Designing an antibody against a chitin-binding protein

The target is a chitin-binding protein from Amycolatopsis arida, possibly a single domain of it: MKTRMAGLWQAAQRDNRFTMNVYDQALHGADYYLVYITRQGFDPTRQSLRWSDFELVEEVGRTAPANNTRIDVDAGTRTGRHIVYTIWQASHMDQSYYLCSDVTFSGRR

The starting binder is an antibody Fv: VH: EVQLVESGGGLVQPGGSLRLSCAASGYNVATRAIHWVRQAPGKGLEWIGGIFLALDAIIFSPKFKGRFTISADTSKNTAYLQMNSLRAEDTAVYYCAREEGSGYFGYWGQGTLVTVSS VL: DIQMTQSPSSLSASVGDRVTITCRASSSSEYSTVHWYQQKPGKAPKLLIYSTSNLQSGVPSRFSGSRSGTDFTLTISSLQPEDFATYYCQQLDYDTEVFTFGQGTKVEIK

Computed backbone of the complex, before any changes:
């Protein structure tokens, strides 16, 4: 299934080190989380995402069910508009969740 | 320890088909892109295509689109290269490789030889 | 059609020599990067340098990478017997999503 990013034109401002919270209301747990951020030089005006646009910045392994899972993310030296794309593979179910955020990085770590 | 092991190479006649396997261990194959790269005897490296299950994406070199297909099976932690309508110029060692970041390959298998000959 | 042109195609050098291999991309931007691999006969390629100048873990510090304009360079500061190999550069074209290797540079010891 191709991932589509619907028109998120208002970007949250963030420092380059931040904590993301994944809310798991149904207590699915996770086999893994993968956090990708678009590369520097990514064209934020495109409507469709390409495989080559993403760099893996964080991987979290198996996590017990909890309503909130906090993931520390370091965007490195990125500046400007980016997309943070998180893949969450639920435990004991063949169910994947995709979390997309439009973010503007200050360059400040 | 991350390892990739190709298998399924061998001798095949022109016009034939062959499926190569890339068995991954030490990580979940869905979490990284897996690519196929070949090398004809005495020649350089040639990229074929790749699959990234987490993004539901498959890409190909324009040269190979149409004859080759790429798939993966997460239950076996394995990626596949299906090659059809094989020609003598497809004779090569076929490698699978894992993409580590934006556009480079940090882990490679040892390769499997495909010989296309009458 | 994106080409990666390596030069020289082959070279002979002595242990201790400084070796420079150049890779020219037919199209590049300020964000373009090139990656470098070493391949010994009968073996798979091994990543040496990623993103132009970053040394892969476990690779000796005599290897380095740099860029000047459209030219990307791999340098071996003091050639060792185990550096006898073929070297490849590689780029991803972000506009077309095509991965391209250079033709290779064979380094032989005199």
């Amino acid at each position: 299934m191709k991932t589509r990013m619907a028109g998120l034109w208002q970007a949250a401002q963030r420092d380059n080190r931040f904590t993301m919270n994944v809310y798991d209301q149904a207590l699915h747990g996770a086999d893994y989380y993968l956090v990708y951020i678009t590369r520097q030089g990514f064209d934020p005006t495109r409507q469709s995402l390409r495989w080559s646009d993403f760099e893996l910045v964080e991987e979290v392994g198996r996590t017990a069910p909890a309503n909130n899972t906090r993931i520390d993310v370091d965007a490195g030296t990125r500046t400007g508009r980016h997309i943070v794309y998180t893949i969450w593979q639920a435990s004991h179910m063949d169910q994947s969740y995709y979390l997309c955020s439009d973010v503007t990085f200050s360059g400040r770590r | 320890e991350v390892q990739l092991v190709e298998s399924g190479g061998g001798l095949v006649q022109p016009g034939g088909s062959l499926r190569l396997s890339c068995a991954a261990s030490g990580y979940n194959v869905a979490t990284r892109a897996i690519h196929w790269v070949r090398q004809a005897p005495g020649k350089g490296l040639e990229w074929i295509g790749g699959i990234f299950l987490a993004l539901d994406a498959i890409i190909f070199s324009p040269k190979f689109k149409g004859r080759f297909t790429i798939s993966a099976d997460t239950s076996k932690n394995t990626a596949y290269l299906q090659m059809n309508s094989l020609r003598a110029e497809d004779t090569a060692v076929y490698y699978c490789a894992r993409e580590e970041g934006s556009g480079y390959f940090g882990y490679w298998g040892q390769g499997t030889l495909v010989t296309v000959s009458s | 059609d994106i080409q990666m042109t390596q030069s020289p195609s082959s070279l002979s050098a002595s242990v201790g020599d400084r070796v420079t291999i150049t890779c020219r991309a037919s199209s590049s931007s300020e964000y373009s990067t090139v990656h470098w691999y070493q391949q010994k006969p009968g073996k798979a390629p091994k990543l040496l340098i990623y993103s132009t100048s970053n040394l892969q873990s476990g690779v000796p510090s005599r290897f380095s990478g740099s860029r000047s304009g459209t030219d990307f360079t791999l340098t071996i500061s003091s050639l060792q017997p185990e550096d006898f190999a073929t070297y490849y550069c590689q780029q991803l074209d972000y506009d077309t999503e095509v991965f391209t290797f250079g033709q290779g540079t064979k380094v032989e010891i005199k």

The site centres on the target's W51 and S52, in a helix. Around them lie strand residues, including Y32, L34, Y36, F54, E55, L56, E59 and Y85, and the loop residues R39, Q40, G41 and R50. The prefixes H: and L: mark the binder's heavy and light chains, each numbered sequentially, and unprefixed residues belong to the target.

Every structure and binding effect here is computed, and none is measured. Each candidate is built on the baseline, the best design so far, and compared with it.

Would E to Y at position H:99 make a stronger or a weaker binder? Much stronger, the prediction says. This CDR-H3 glutamate hydrogen-bonds to W51, whereas tyrosine packs against it. H:A33 and H:H35 lose W51, but H:L55 and L:L92 gain it. An aromatic ring probably suits the broad indole better than a carboxylate, which is costly to bury. This candidate becomes the baseline.

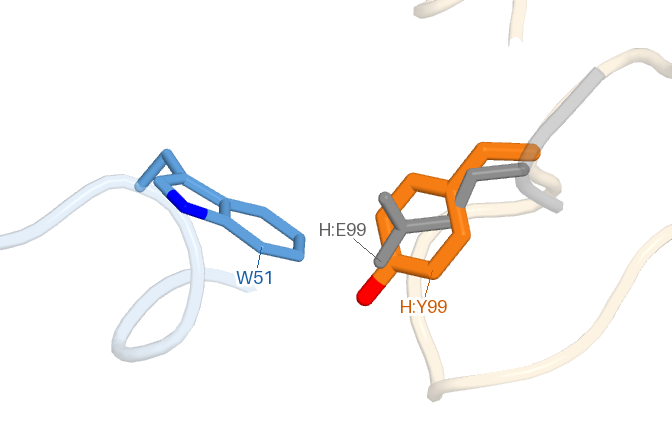
E to Y at position H:99 beside W51, with the old side chain in gray, the new one in orange and the target in blue. These views use one predicted model apiece and draw its polar contacts as dashes; the discussion ignores those that don't recur across predictions.

Is T to Y at position H:31, with L to W at position H:55, a favourable change? No, it is predicted to be unfavourable. H:Y31 in CDR-H1 still packs on Y32 and L34, but the backbone hydrogen bond to Y36 goes. H:W55 in CDR-H2 keeps most of leucine's largely aromatic partners, while H:A57 loses W51. The larger rings may crowd the fit, though neither is tested alone.

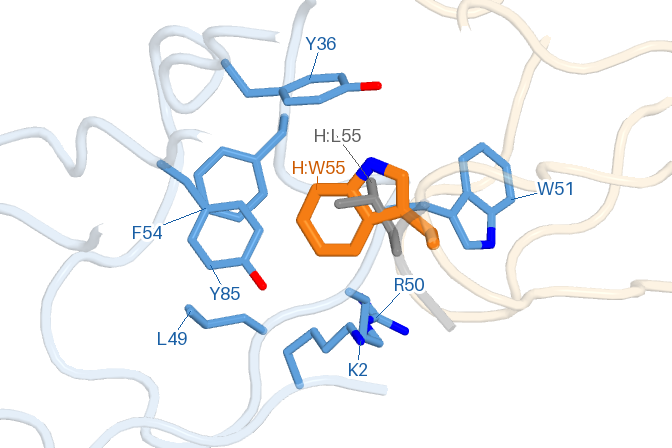
L to W at position H:55, among target residues including Y36, W51, F54 and Y85.

Does F to A at position H:52, with Y to E at position L:31, weaken or strengthen binding? Neither; predicted binding is steady, and the baseline stays. Alanine in CDR-H2 gives up the packing on Y36 and W51, and glutamate in CDR-L1 only grazes Q40, where tyrosine lay against Q40 and G41. Neither ring seems essential, although a new contact between H:R32 and L56 may compensate.

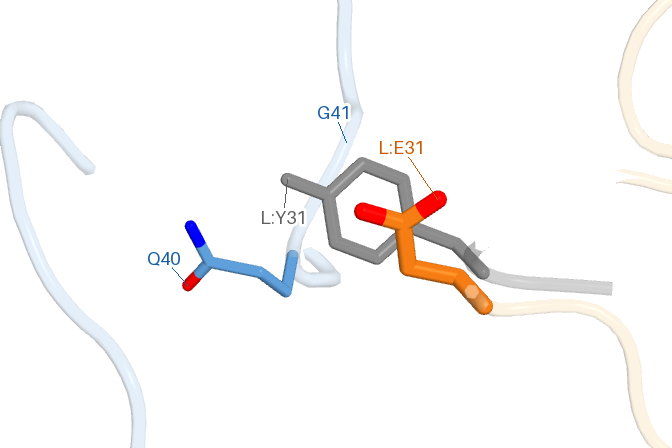
Y to E at position L:31, near Q40 and G41.

Would Y to G at position H:99, with E to S at position L:97, give a stronger or a weaker candidate? Far weaker, by prediction, and no reliable bound arrangement emerges. In the baseline, H:Y99 packs on W51, while L:E97 in CDR-L3 lies along R50 to S52 and hydrogen-bonds to W51 and S52. Shortening both plausibly removes much of the hold on the helix.

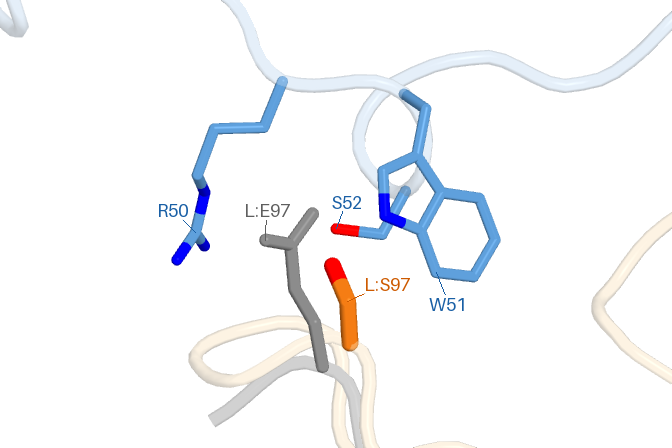
E to S at position L:97, laid onto the baseline's pose beside R50, W51 and S52.

Is it favourable to combine Y to E at position H:99 with S to G at position H:102? No, the computed result is much worse. The restored glutamate hardly reaches W51, and L:L92 and L:E97 lose contacts with that residue too. Position H:102, also in CDR-H3, only brushes E55 either way, so the missing ring is the likelier cause.

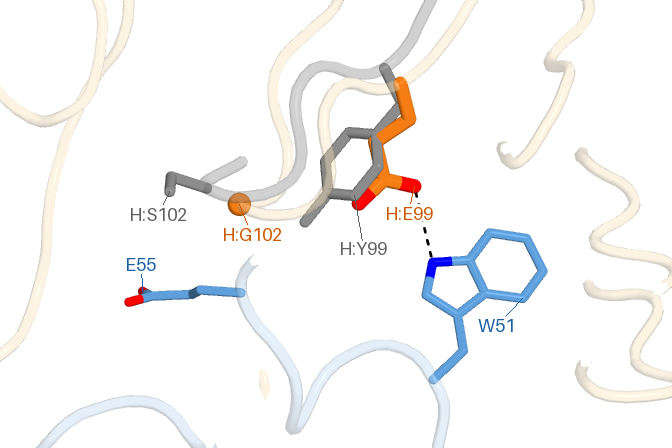
Y to E at position H:99 and S to G at position H:102, with W51 and E55.

Do Y to Q at position H:99 and V to I at position L:98 weaken or strengthen binding? They are predicted to weaken it greatly. Glutamine makes little contact with W51, and L:Y94 loses its backbone hydrogen bond to R50. Position L:98 in CDR-L3 has no lasting target contact before or after. An uncharged polar group at H:99 thus seems a poor replacement for the ring as well.

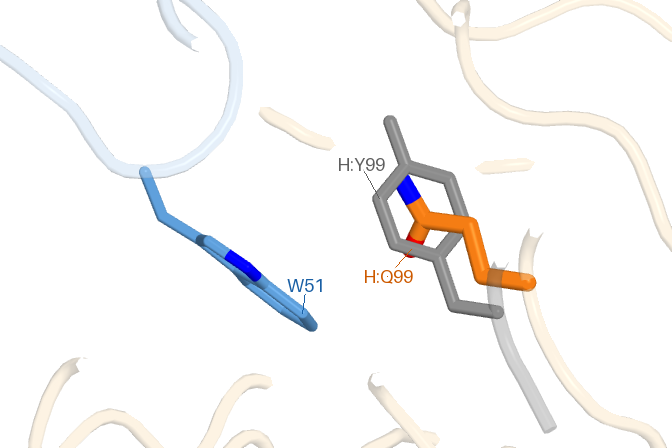
Y to Q at position H:99, beside W51.

Would F to L at position H:52, D to K at position H:56 and Y to F at position H:99 make a stronger or a weaker binder? Much weaker, as modelled. H:L52 only skims Y36, H:56 stays at the fringe despite its reversed charge, and H:F99 fails to settle on W51. L:L92 and L:E97 also lose their hold on W51. Tyrosine's polar hydroxyl may help seat the ring, but three simultaneous substitutions leave that uncertain.

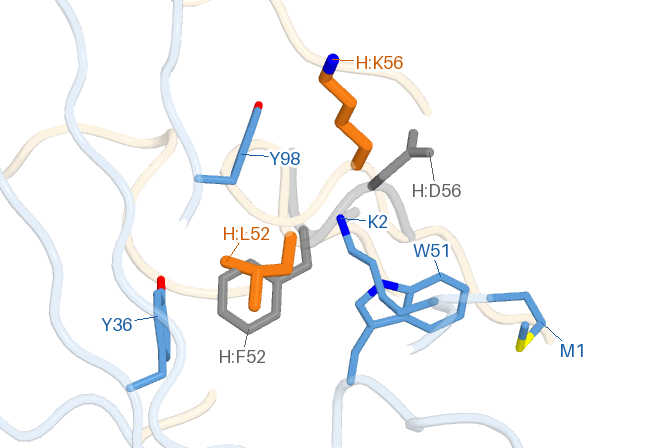
F to L at position H:52 and D to K at position H:56, with M1, K2, Y36, W51 and Y98.

Is L to V at position H:55, with E to Y at position L:97, a favourable change? No, it is predicted to be very unfavourable, and the complex cannot be placed with confidence. Valine may be too short to span M1, Y36, W51, F54 and Y85 as leucine does. A bulky tyrosine probably cannot reproduce glutamate's hydrogen bonds to the helix. Either could be responsible.

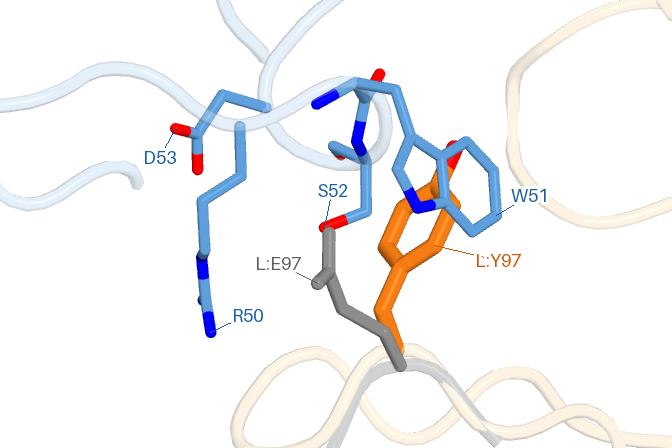
E to Y at position L:97, laid onto the baseline's pose beside R50, W51, S52 and D53.

Do G to N at position H:101, Y to R at position L:31 and Y to F at position L:94 weaken or strengthen binding? Neither; the prediction holds about level, so none is kept. H:N101 in CDR-H3 packs on E55 and hydrogen-bonds to the L56 backbone, while L:R31 keeps G41 but loses Q40. L:F94 in CDR-L3 retains tyrosine's packing on R39 and S52 and its backbone bond to R50, suggesting that the hydroxyl is dispensable.

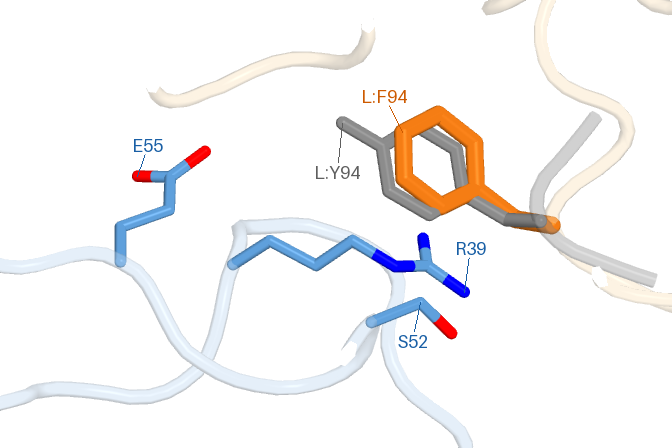
Y to F at position L:94, with R39, S52 and E55.

Would R to P at position H:32, with L to M at position H:55, give a stronger or a weaker candidate? The prediction is far weaker. Methionine keeps all of leucine's partners. Proline, however, removes the salt bridge to E59, and the neighbouring H:T31 loses its backbone bond to Y36. That points toward the lost charge or a constrained CDR-H1, without isolating either.

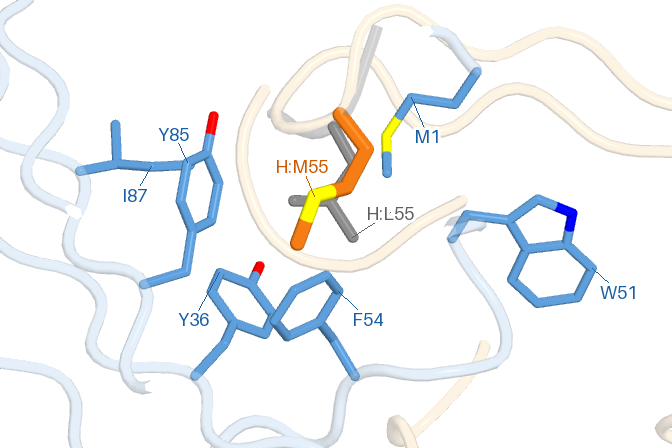
L to M at position H:55, among M1, Y36, W51, F54, Y85 and I87.

Is it favourable to combine V to I at position H:29, Y to E at position H:99 and Y to D at position L:31? No, predicted binding falls sharply. H:29 in CDR-H1 stays off the target, and L:D31 retains only a faint touch on Q40. H:E99 both hydrogen-bonds to W51 and packs on it, yet H:A57 and L:L92 lose W51. Glutamate again appears to be a poor fit, even when it makes contact.

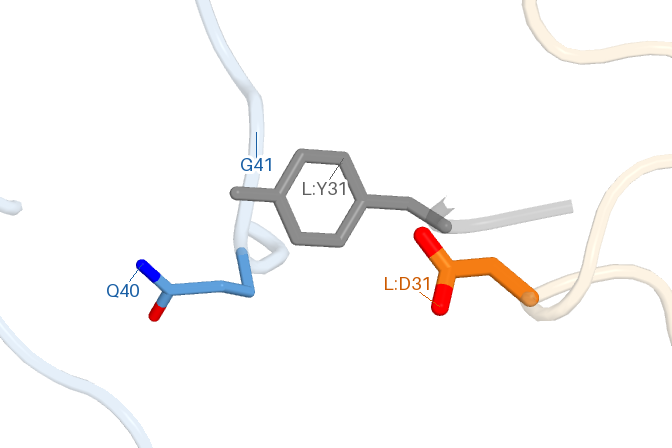
Y to D at position L:31, near Q40 and G41.

Does G to P at position H:101 weaken or strengthen binding? It weakens it, in the model. Proline packs on E55, which glycine only brushes, but the salt bridge from H:R32 to E59 disappears, as does the packing of H:T31 on Y32. Stiffening CDR-H3 may shift the binder enough to cost more than the local contact earns.

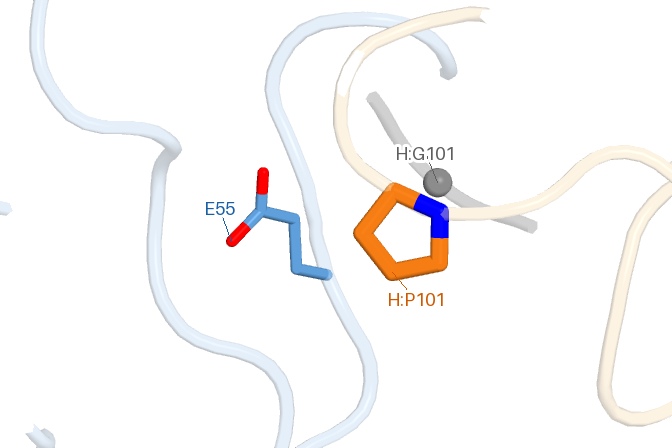
G to P at position H:101 beside E55, with the baseline binder laid onto the new pose.

Would F to N at position H:52, with G to H at position H:103, make a stronger or a weaker binder? Stronger, by prediction. Asparagine gives up phenylalanine's packing and only grazes Y36. Histidine in CDR-H3 reaches S52 and E55, where glycine had no stable contact, and H:G101 gains a backbone-to-backbone hydrogen bond with L56. Filling this space with a polar ring is a plausible benefit, though the pair is not separated. Both substitutions enter the baseline.

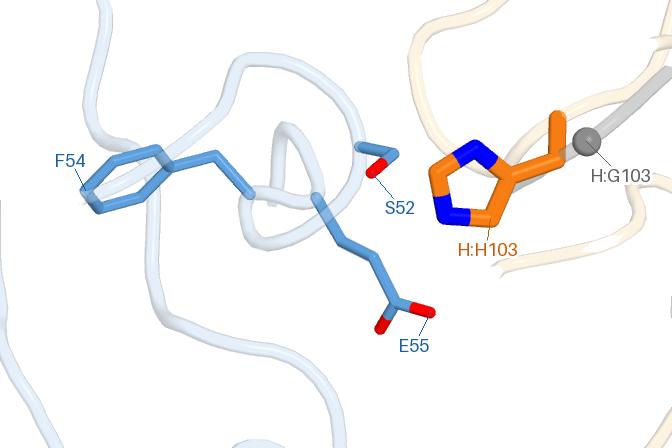
G to H at position H:103, with S52, F54 and E55.

Is V to I at position L:98 a favourable change on its own? It is predicted to be neutral and is not kept. Neither side chain has a steady target contact, although L:L92 gains one with S52. The baseline has since changed, but this supports attributing the earlier loss to glutamine at H:99.

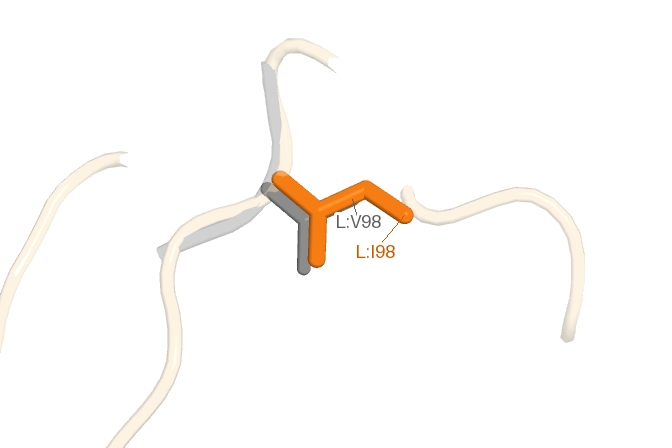
V to I at position L:98, with no target residue close enough to draw.

Do A to G at position H:33, A to S at position H:57 and Y to H at position H:99 weaken or strengthen binding? They are predicted to strengthen it. In the current baseline, H:Y99 and H:A57 only skim W51, whereas histidine and serine pack on it. H:G33 in CDR-H1 just touches W51, H:H35 and H:N52 gain packing there, and H:N52 hydrogen-bonds to Y36. Some contacts go, including the H:G101 bond to L56. The smaller ring and the glycine may let W51 sit more snugly. All three are carried forward.

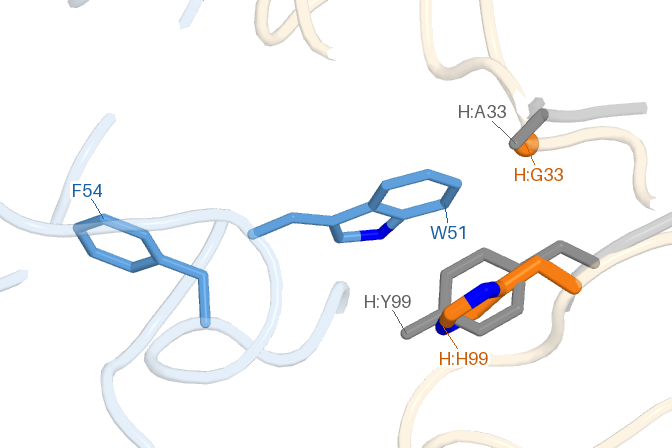
Y to H at position H:99 and A to G at position H:33, with W51 and F54.

Would L to M at position L:92 give a stronger or a weaker candidate? Neither; it is predicted to be equivalent, and the baseline stands. Both hydrophobic side chains pack on S52 from CDR-L3. H:H103 trades E55 for W51 and L:E97 loses a hydrogen bond to S52, with no apparent net effect.

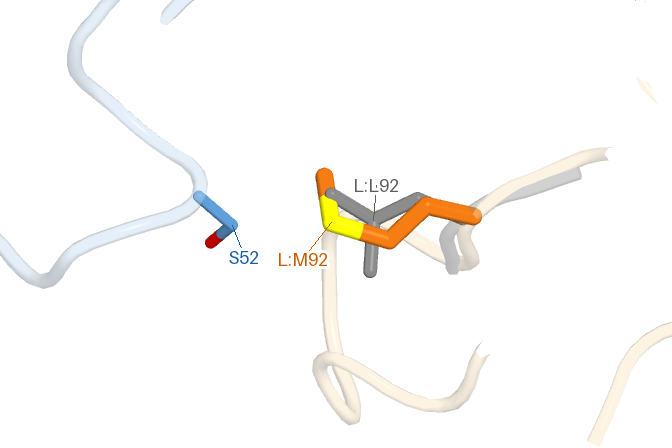
L to M at position L:92, beside S52.

Is T to R at position H:31, with Y to N at position L:31, a favourable change? It is neutral in the prediction, so neither is kept. Arginine preserves the packing on Y32, L34 and E59 and adds a salt bridge to E59, while asparagine keeps Q40 but loses G41. H:R32 already pairs with E59, so another positive charge may add little, or the two substitutions may cancel.

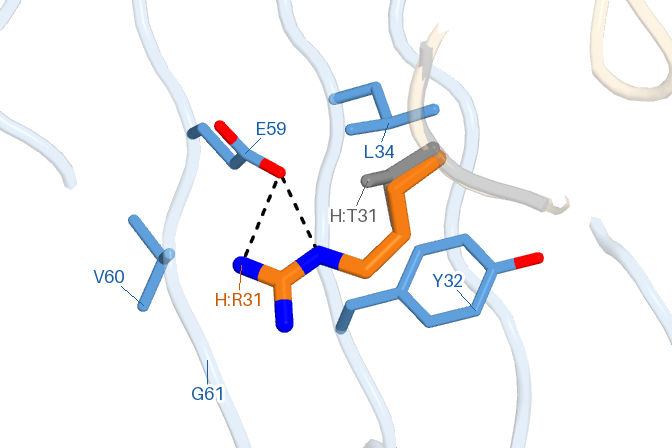
T to R at position H:31, with Y32, L34, E59, V60 and G61.

The best design overall carries H:G33, H:N52, H:S57, H:H99 and H:H103, with the light chain unchanged. Its modelled interface is confident, and it is predicted to bind far better than the start: VH: EVQLVESGGGLVQPGGSLRLSCAASGYNVATRGIHWVRQAPGKGLEWIGGINLALDSIIFSPKFKGRFTISADTSKNTAYLQMNSLRAEDTAVYYCARHEGSHYFGYWGQGTLVTVSS VL: DIQMTQSPSSLSASVGDRVTITCRASSSSEYSTVHWYQQKPGKAPKLLIYSTSNLQSGVPSRFSGSRSGTDFTLTISSLQPEDFATYYCQQLDYDTEVFTFGQGTKVEIK

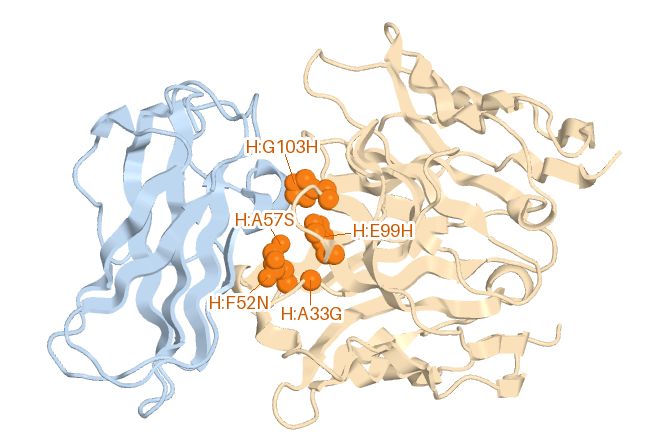
The final complex, with the target in pale blue, the binder in pale orange and the side chains that differ from the start as orange spheres.

Above all, the predictions favor a close fit around W51, which packs against H:H35, H:N52, H:L55, H:S57, H:I59 and H:H99. Position H:99 does best with a ring bearing a polar group, either tyrosine or, alongside H:G33 and H:S57, histidine. They also favor the pairing of H:N52, which comes to hydrogen-bond with Y36, and H:H103, which packs on S52 and E55 and finally bonds to the backbone of S52 and F54.

They favor keeping leucine at H:55 against Y36, W51 and Y85, arginine at H:32 opposite E59, and glutamate at L:97 along the helix, although these are only ever replaced alongside other substitutions. The backbones of L:Y94 and L:D95 add hydrogen bonds to R50. Positions L:31, L:92 and L:98 appear more tolerant.

The clearest things to avoid are glutamate at H:99 and proline at H:101. Glutamine, glycine or phenylalanine at H:99, proline at H:32 and tyrosine at H:31 are also suspect, since each appears only in combinations predicted to bind worse.